Client: My target is a bacterial NADPH-dependent FMN reductase-like domain-containing protein, possibly just one domain of it. The site spans helices and nearby loops.

Target: MKVLAFAASNSGNSINKRLVTHASEVLIRDILPEATVEMLDIHDYEMPIYSPEREAEGGVPDLARKFYAKIGDSDALLISYAEHNGHYTAAWKNIFDWLSRINKEVFQGKPMVILSASPGKGGGASVMAAAKTSAGFFGADLKGSLSVGRFGETFDKEQGQLIAPDLVSGLSEALGGLKTG

Starting minibinder: QNIEDLTMPQQFDTIFRFAKEGARQGMSLDQAEAAFIKENPEFYALFPEEVAKAFQSMKKAFADDPGFTFGDDDQ

Predicted starting complex, target first:
């Protein structure tokens, strides 16, 4: 089983990159020991800001087609969403807009677990609401989710892991959704 | 922008914002769906399957997590 994992942020210091990295380790250690994880960095997928005129003149960017193929070649998705101004990051939104021009079923029927993290107590509640409510509309089989608030207190940066007991259990439960396929 | 030219993300976003406002006013998702269809007949005529699928997707998110909310930008 190949799991495609990424933070929906192009920042190298993203707390969502820390979270998705830890979640990938928990997945292999405790949930699906036979699985492999391919970690993407969406910074590698920078492309022109979507517009109808750019699509009409040049079609869908090659990098968007490559990202779409990565989703299609995976067996499951593990995404940690960063929240900027109550929404997706501009980097993710742009990739997503281009992907939707290839196929309405952006997530191609894949089982998906989504995470979000923020320094505030909400843990990216608004971006999580957008991602959860739209998952089925865009072709994801949503299997679990977890928002991680107060990241500086609930995640140990030196050990690279969650330390709040309810979040440790919540992460295992969310990732457990990938066992039922 | 003409309704027929909406992209799939724009279609979902339109429906989502309507449902979020309906929830803020105390509507259930069933009530919001009925209200959306009544108030947006041109949209529904163009995208009937997308309206149904969007509300189904939102209802599933709420059913799977009893504490789930649309979120609040002031949080």
């Amino acid at each position: 089983m190949k799991v495609l994992a990424f933070a929906a942020s192009n920042s190298g210091n993203s707390i969502n990159k820390r979270l998705v990295t830890h979640a990938s380790e928990v997945l292999i250690r405790d949930i699906l020991p036979e699985a492999t994880v391919e970690m993407l960095d969406i910074h590698d997928y920078e492309m022109p800001i979507y517009s109808p005129e750019r699509e009409a003149e040049g079609g869908v960017p090659d990098l968007a087609r490559k990202f779409y193929a990565k989703i299609g070649d995976s067996d499951a998705l593990l995404i940690s969403y960063a929240e900027h101004n109550g929404h997706y990051t501009a980097a993710w939104k742009n990739i997503f807009d281009w992907l939707s021009r290839i196929n309405k079923e952006v997530f191609q029927g894949k089982p998906m677990v989504i995470l979000s993290a923020s320094p505030g107590k909400g843990g990216g509640a608004s971006v999580m609401a957008a991602a959860k409510t739209s998952a089925g509309f865009f072709g994801a089989d949503l299997k679990g989710s977890l928002s991680v608030g107060r990241f500086g207190e609930t995640f140990d940066k030196e050990q690279g892991q969650l330390i709040a007991p309810d979040l440790v259990s919540g992460l295992s439960e969310a990732l457990g959704g990938l066992k039922t396929g | 922008q003409n309704i027929e030219d909406l992209t799939m993300p724009q279609q979902f976003d339109t429906i989502f914002r309507f449902a979020k406002e309906g929830a803020r006013q105390g509507m259930s998702l069933d009530q919001a769906e009925a209200a959306f269809i009544k108030e947006n007949p041109e949209f529904y005529a163009l995208f009937p399957e997308e309206v149904a699928k969007a509300f189904q997707s939102m209802k599933k998110a709420f059913a799977d997590d009893p504490g789930f909310t649309f979120g609040d930008d002031d949080q």

Consultant: Every structure and outcome here is computed, and none comes from an assay. Each step mutates the best binder so far, which we call the template.

Client: Binder Phe16 rests on target Ala129, Ala130 and Thr133, while binder Asp65 forms a salt bridge with Lys132. How is binding affected by Phe16→Arg + Asp65→Lys?

Consultant: Very negatively, the predictions say, with no reliable bound structure. Charging a nonpolar contact and reversing a paired charge could each be responsible.

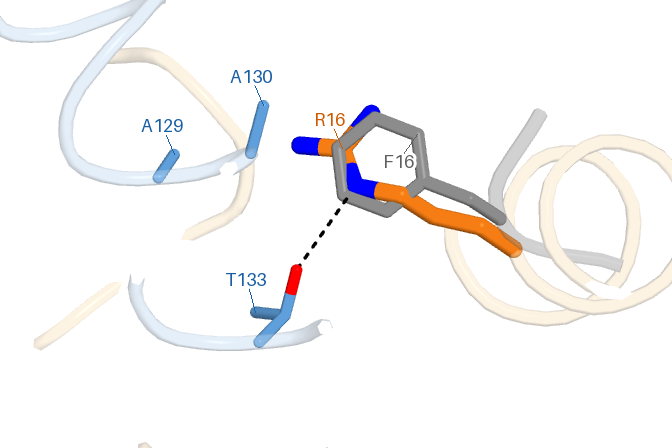
Phe16→Arg, old side chain gray and new orange, with target Ala129, Ala130 and Thr133 in blue. Only one of the repeated predictions is pictured each time, with dashes for its possible hydrogen bonds; only those that persist from model to model count as bonds in the text.

Client: Met8 touches target Lys104 and Phe137. Is the target bound less tightly after Met8→Ala?

Consultant: No, far more tightly in the model, making this the template. Ala8 keeps only Lys104, which gains a salt bridge with binder Glu50, while binder Phe16 leaves Ala130. Trimming the side chain may make room for that charge pair.

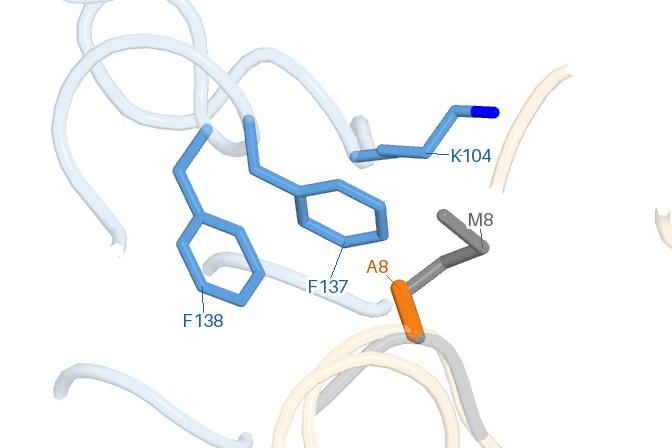
Met8→Ala with target Lys104, Phe137 and Phe138.

Client: Ala54 lies against target Phe137. Is Ala54→Gly stronger, weaker or no change?

Consultant: Essentially no predicted change, so the template stays. Glycine only grazes Phe137, suggesting the methyl group adds little.

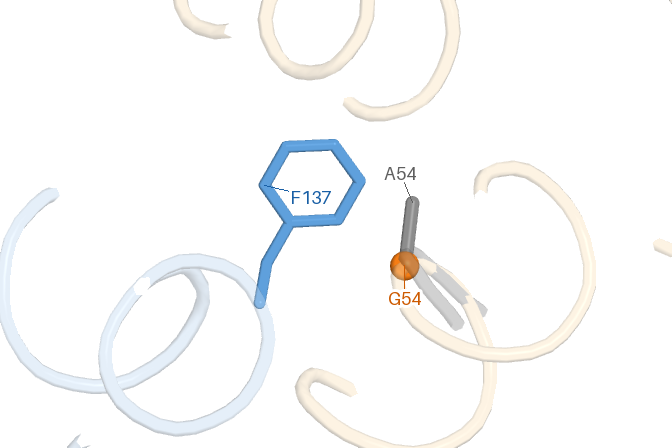
Ala54→Gly beside target Phe137.

Client: Near that same contact, Met58 meets target Thr133. How does Ala54→Leu + Met58→Asn compare with the template?

Consultant: It is predicted to bind far worse, without a dependable placement. Leucine may crowd Phe137, or polar asparagine may spoil the packing.

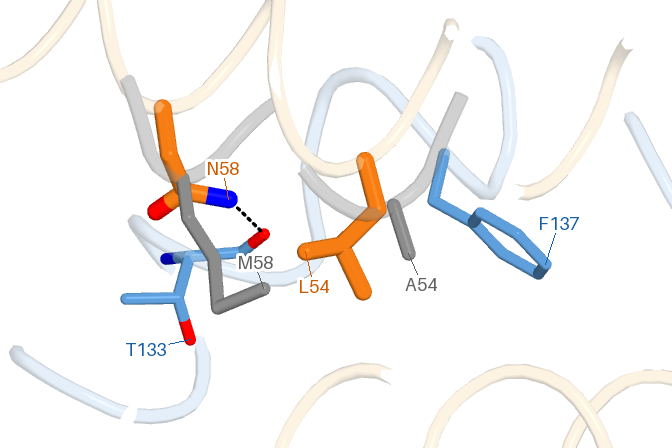
Ala54→Leu + Met58→Asn with target Thr133 and Phe137.

Client: Phe12 nestles among target Thr133, Ser134, Phe137 and Phe138; binder Phe68 covers Ala129, Lys132 and Thr133. Does Phe12→Val + Phe68→Asp bind less or more avidly?

Consultant: Far less avidly, by prediction, and no convincing complex emerges. Removing both rings probably strips away too much hydrophobic surface.

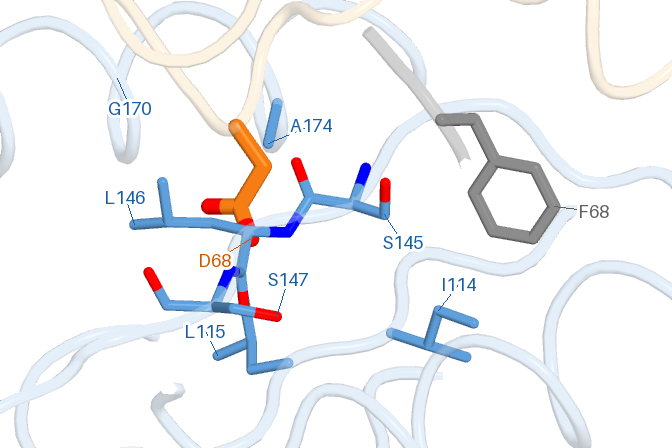
Phe68→Asp, overlaid on the earlier pose, with target residues including Ile114, Leu115 and Leu146.

Client: Ala61 starts out against target Lys132 and Thr133. Frankly, with that Phe12 contact changing too, is Phe12→Met + Ala61→Met bad news?

Consultant: Yes, predicted binding suffers badly, and the docking is uncertain. Flexible methionine may replace a flat ring poorly, or be too bulky at 61.

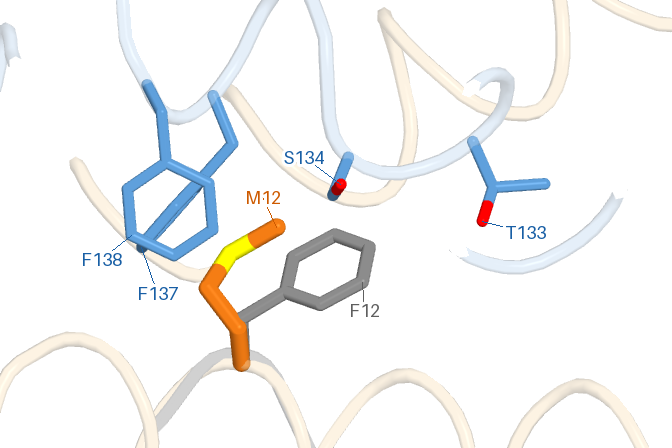
Phe12→Met, overlaid on the earlier pose, with target Thr133, Ser134, Phe137 and Phe138.

Client: How does Phe12→Lys alone, at that same patch, affect binding?

Consultant: Very negatively in the model, with no trustworthy arrangement. This isolates position 12, where the target's aromatic rings likely suit another ring much better than a charge.

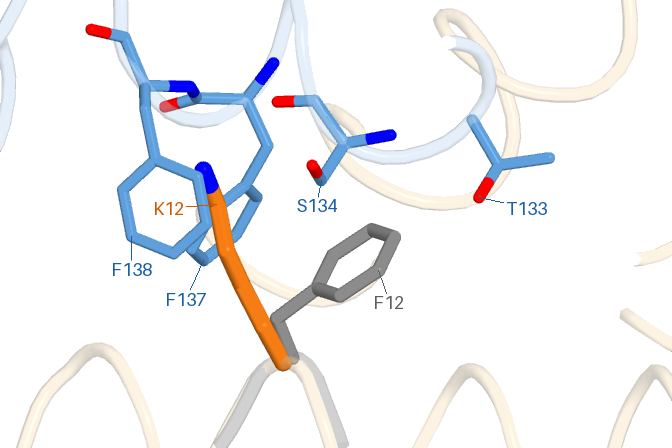
Phe12→Lys, overlaid on the earlier pose, with target Thr133, Ser134, Phe137 and Phe138.

Client: Glu50 pairs with target Lys104 and touches Phe137; binder Phe68 still covers Ala129, Lys132 and Thr133. Does Glu50→Asp + Phe68→Leu loosen binding?

Consultant: No, computed binding tightens, and both mutations enter the template. Asp50 keeps both contacts, and Leu68 loses only Thr133, where binder Phe62 also replaces Met58. The smaller leucine may allow this repacking, though neither mutation is isolated here.

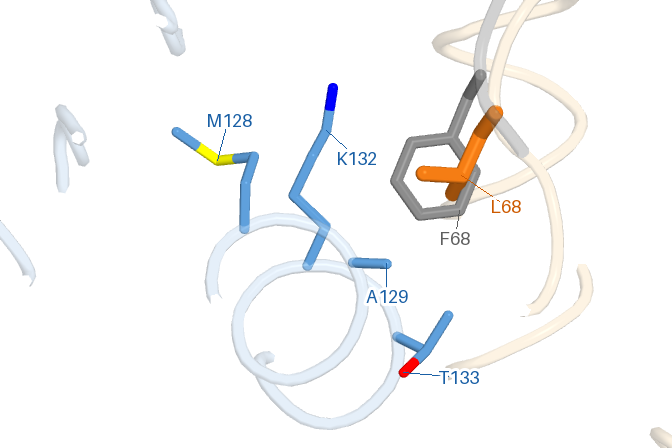
Phe68→Leu with target Met128, Ala129, Lys132 and Thr133.

Client: Phe16 now rests on target Thr133, and binder Thr69 brushes Ala129. Where does Phe16→Gln + Thr69→Asp fall: stronger, weaker or unchanged?

Consultant: Much weaker, as modelled. The binder shifts, neither new residue holds a contact, and binder Pro9 leaves target Phe96. Losing the ring is a plausible cause, but the added charge may contribute.

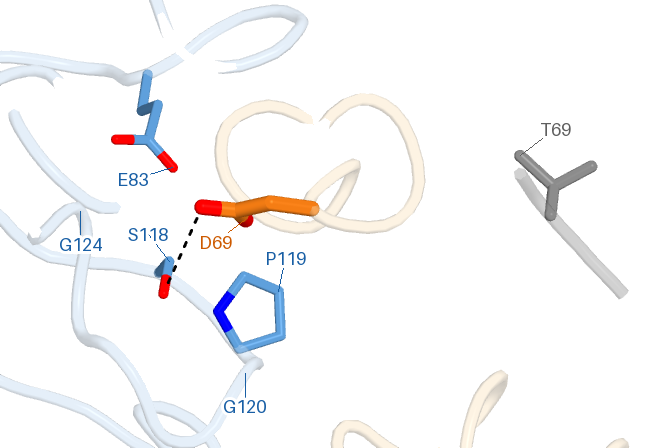
Thr69→Asp, with the old binder overlaid on the new pose, and target residues including Glu83, Ser118 and Pro119.

Client: Phe12→Ser + Asp65→Thr alters the aromatic contact and the bridge to target Lys132. How does it compare with the template?

Consultant: It is expected to bind far worse, and has no credible bound position. Small polar side chains presumably replace neither the ring nor the charge.

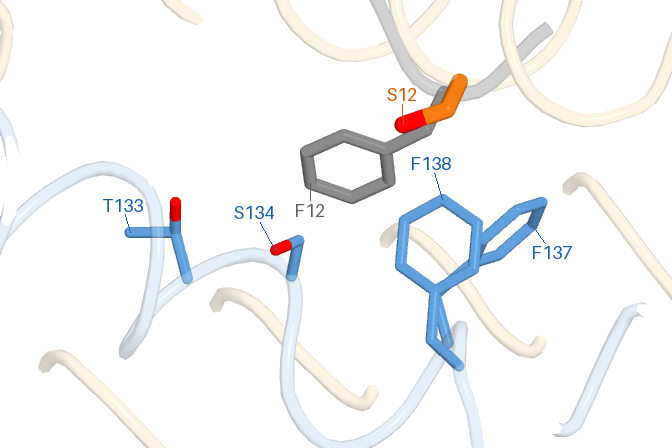
Phe12→Ser with target Thr133, Ser134, Phe137 and Phe138.

Client: Neither Arg17 nor Phe47 touches the target consistently. Does Arg17→Phe + Phe47→Tyr bind less or more avidly?

Consultant: More avidly in the predictions, so it becomes the template. Phe17 meets target His87, while Tyr47 makes no lasting contact. Binder Asp5 reaches target Pro52 and binder Thr7 hydrogen-bonds to Asp97, although binder Ser57 loses Gly136 and its packing against Phe137. The new ring contact may extend the interface, but the credit belongs to the pair.

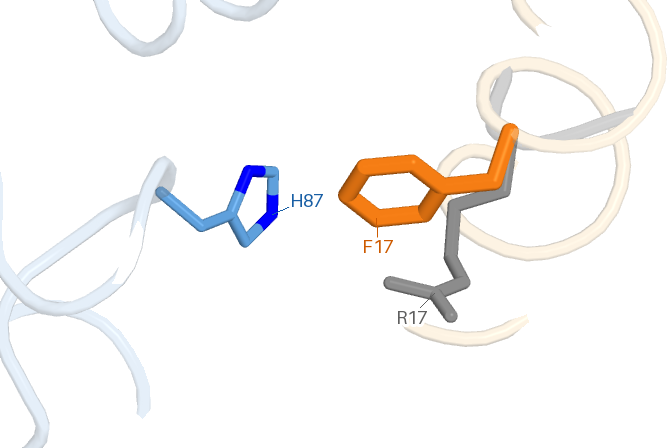
Arg17→Phe beside target His87, with the old binder overlaid on the new pose.

Client: Here Phe16 covers target Ala129, Ala130 and Thr133, and binder Gly71 skims Ala125, Ser126 and Ala129. Is Phe16→Pro + Gly71→Gln bad news?

Consultant: Yes, modelled binding drops sharply, leaving no reliable complex. Proline removes the ring and probably disrupts the first helix; the glutamine's share is unknown.

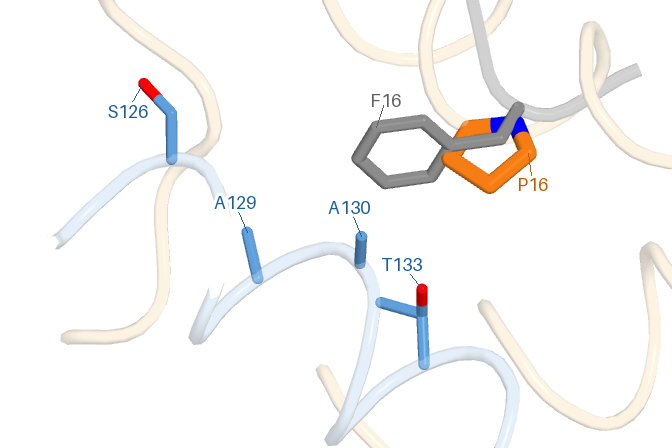
Phe16→Pro, overlaid on the earlier pose, with target Ser126, Ala129, Ala130 and Thr133.

Client: Asp50 bridges to target Lys104 and touches Phe137. How is binding affected by Asp50→Glu?

Consultant: It isn't, really, by prediction, so Asp50 stays. Glutamate keeps Phe137 but loses the bridge, which therefore seems dispensable here. That hints that Leu68 drives the earlier gain, though the template now differs.

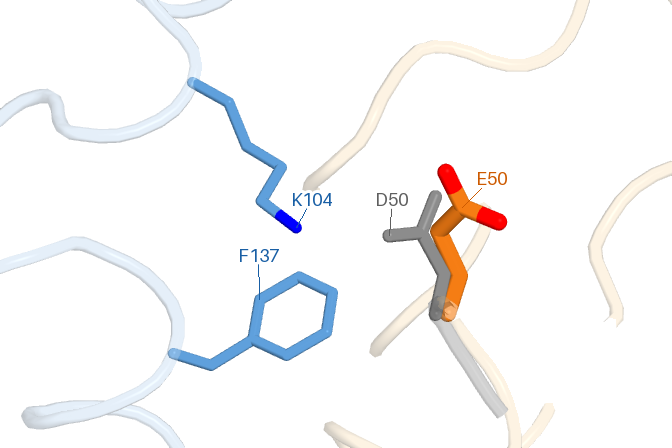
Asp50→Glu with target Lys104 and Phe137.

Client: Gln10 hydrogen-bonds to target Asp97, and binder Ala54 abuts Phe137. Is the target held less tightly after Gln10→Asn + Ala54→Leu?

Consultant: Yes, far less tightly in the model, with no clear placement. Shorter asparagine may miss Asp97. Both variants carrying Leu54 fare badly, suggesting crowding without proving it.

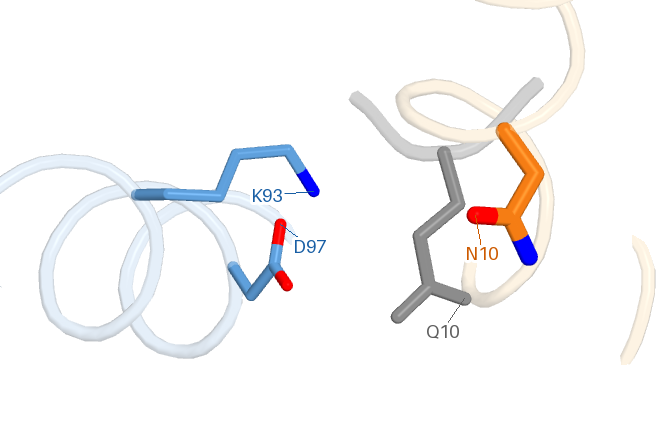
Gln10→Asn with target Lys93 and Asp97.

Client: Pro9 tucks against target Phe96, Ser100 and Phe138. Is Pro9→Tyr stronger, weaker or no change?

Consultant: A much weaker predicted binder. Tyr9 trades Ser100 for target Tyr88 and Lys93, and binder Ser57 regains its contacts, but binder Asp5 and Thr7 lose Pro52 and Asp97. The bulky ring may pry the neighboring loop away.

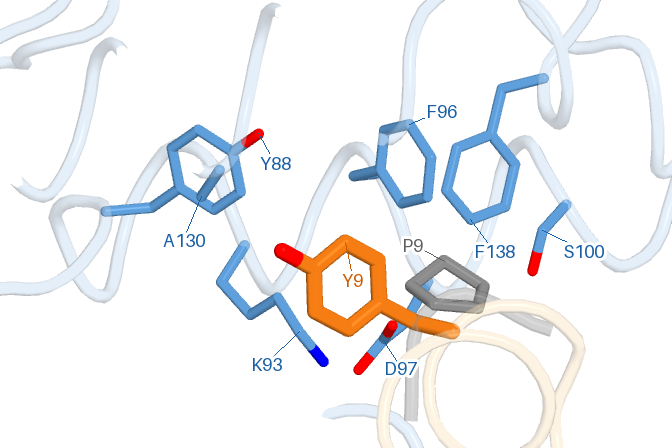
Pro9→Tyr with target residues including Tyr88, Lys93, Phe96 and Phe138.

Client: Phe17 leans on target His87, and binder Phe70 grazes Ala125, Ser126 and Ala129. How does Phe17→Tyr + Phe70→Val compare with the template?

Consultant: Its computed binding is far worse. Tyr17 loses His87, and Val70 only brushes Thr133. Binder Asp5 leaves Pro52, binder Thr7 moves from Asp97 to Arg101, and binder Ser57 regains Gly136. Either the added hydroxyl or the smaller loop residue could unsettle the fit.

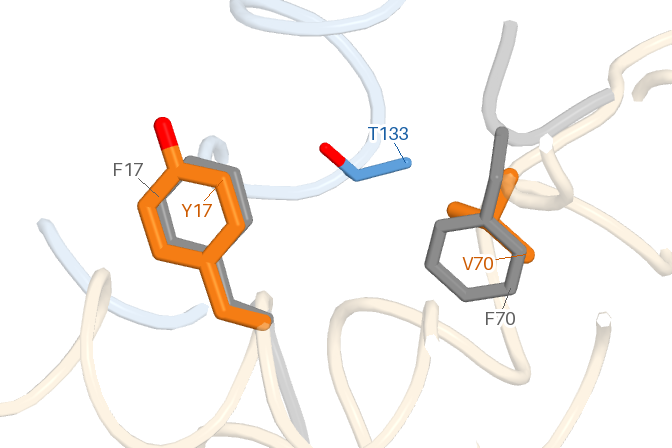
Phe17→Tyr + Phe70→Val with target Thr133, the old binder overlaid on the new pose.

Client: Which design is best overall?

Consultant: The one carrying Met8→Ala + Arg17→Phe + Phe47→Tyr + Glu50→Asp + Phe68→Leu. It is predicted to bind far better than the start, with a confidently modelled interface.

Final design: QNIEDLTAPQQFDTIFFFAKEGARQGMSLDQAEAAFIKENPEFYALYPEDVAKAFQSMKKAFADDPGLTFGDDDQ

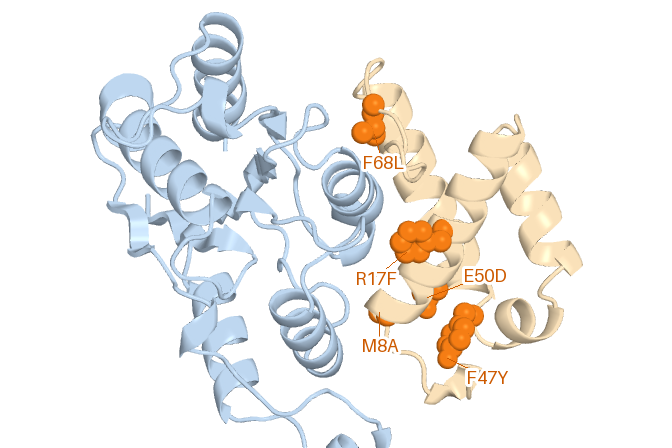
The final complex, target pale blue and binder pale orange, with side chains that differ from the start as orange spheres.

Client: So what does this target want from a binder?

Consultant: The predictions favor a first helix with aromatic Phe12 against target Phe137 and Phe138, small Ala8 and compact Pro9. Paired mutations, less conclusively, support Phe16 near target Thr133, Phe17 on His87, a small residue at 54 and leucine at 68. Around that core, the favored design hydrogen-bonds to target Asp97 through Thr7 and Gln10, and offers Asp13, Asp50 and Asp65 to target lysines, though glutamate serves about equally at 50. The predictions argue against charge at 12 and bulk at 8 or 9, and more tentatively against bulk at 54 or giving up either ring at 12 or 16.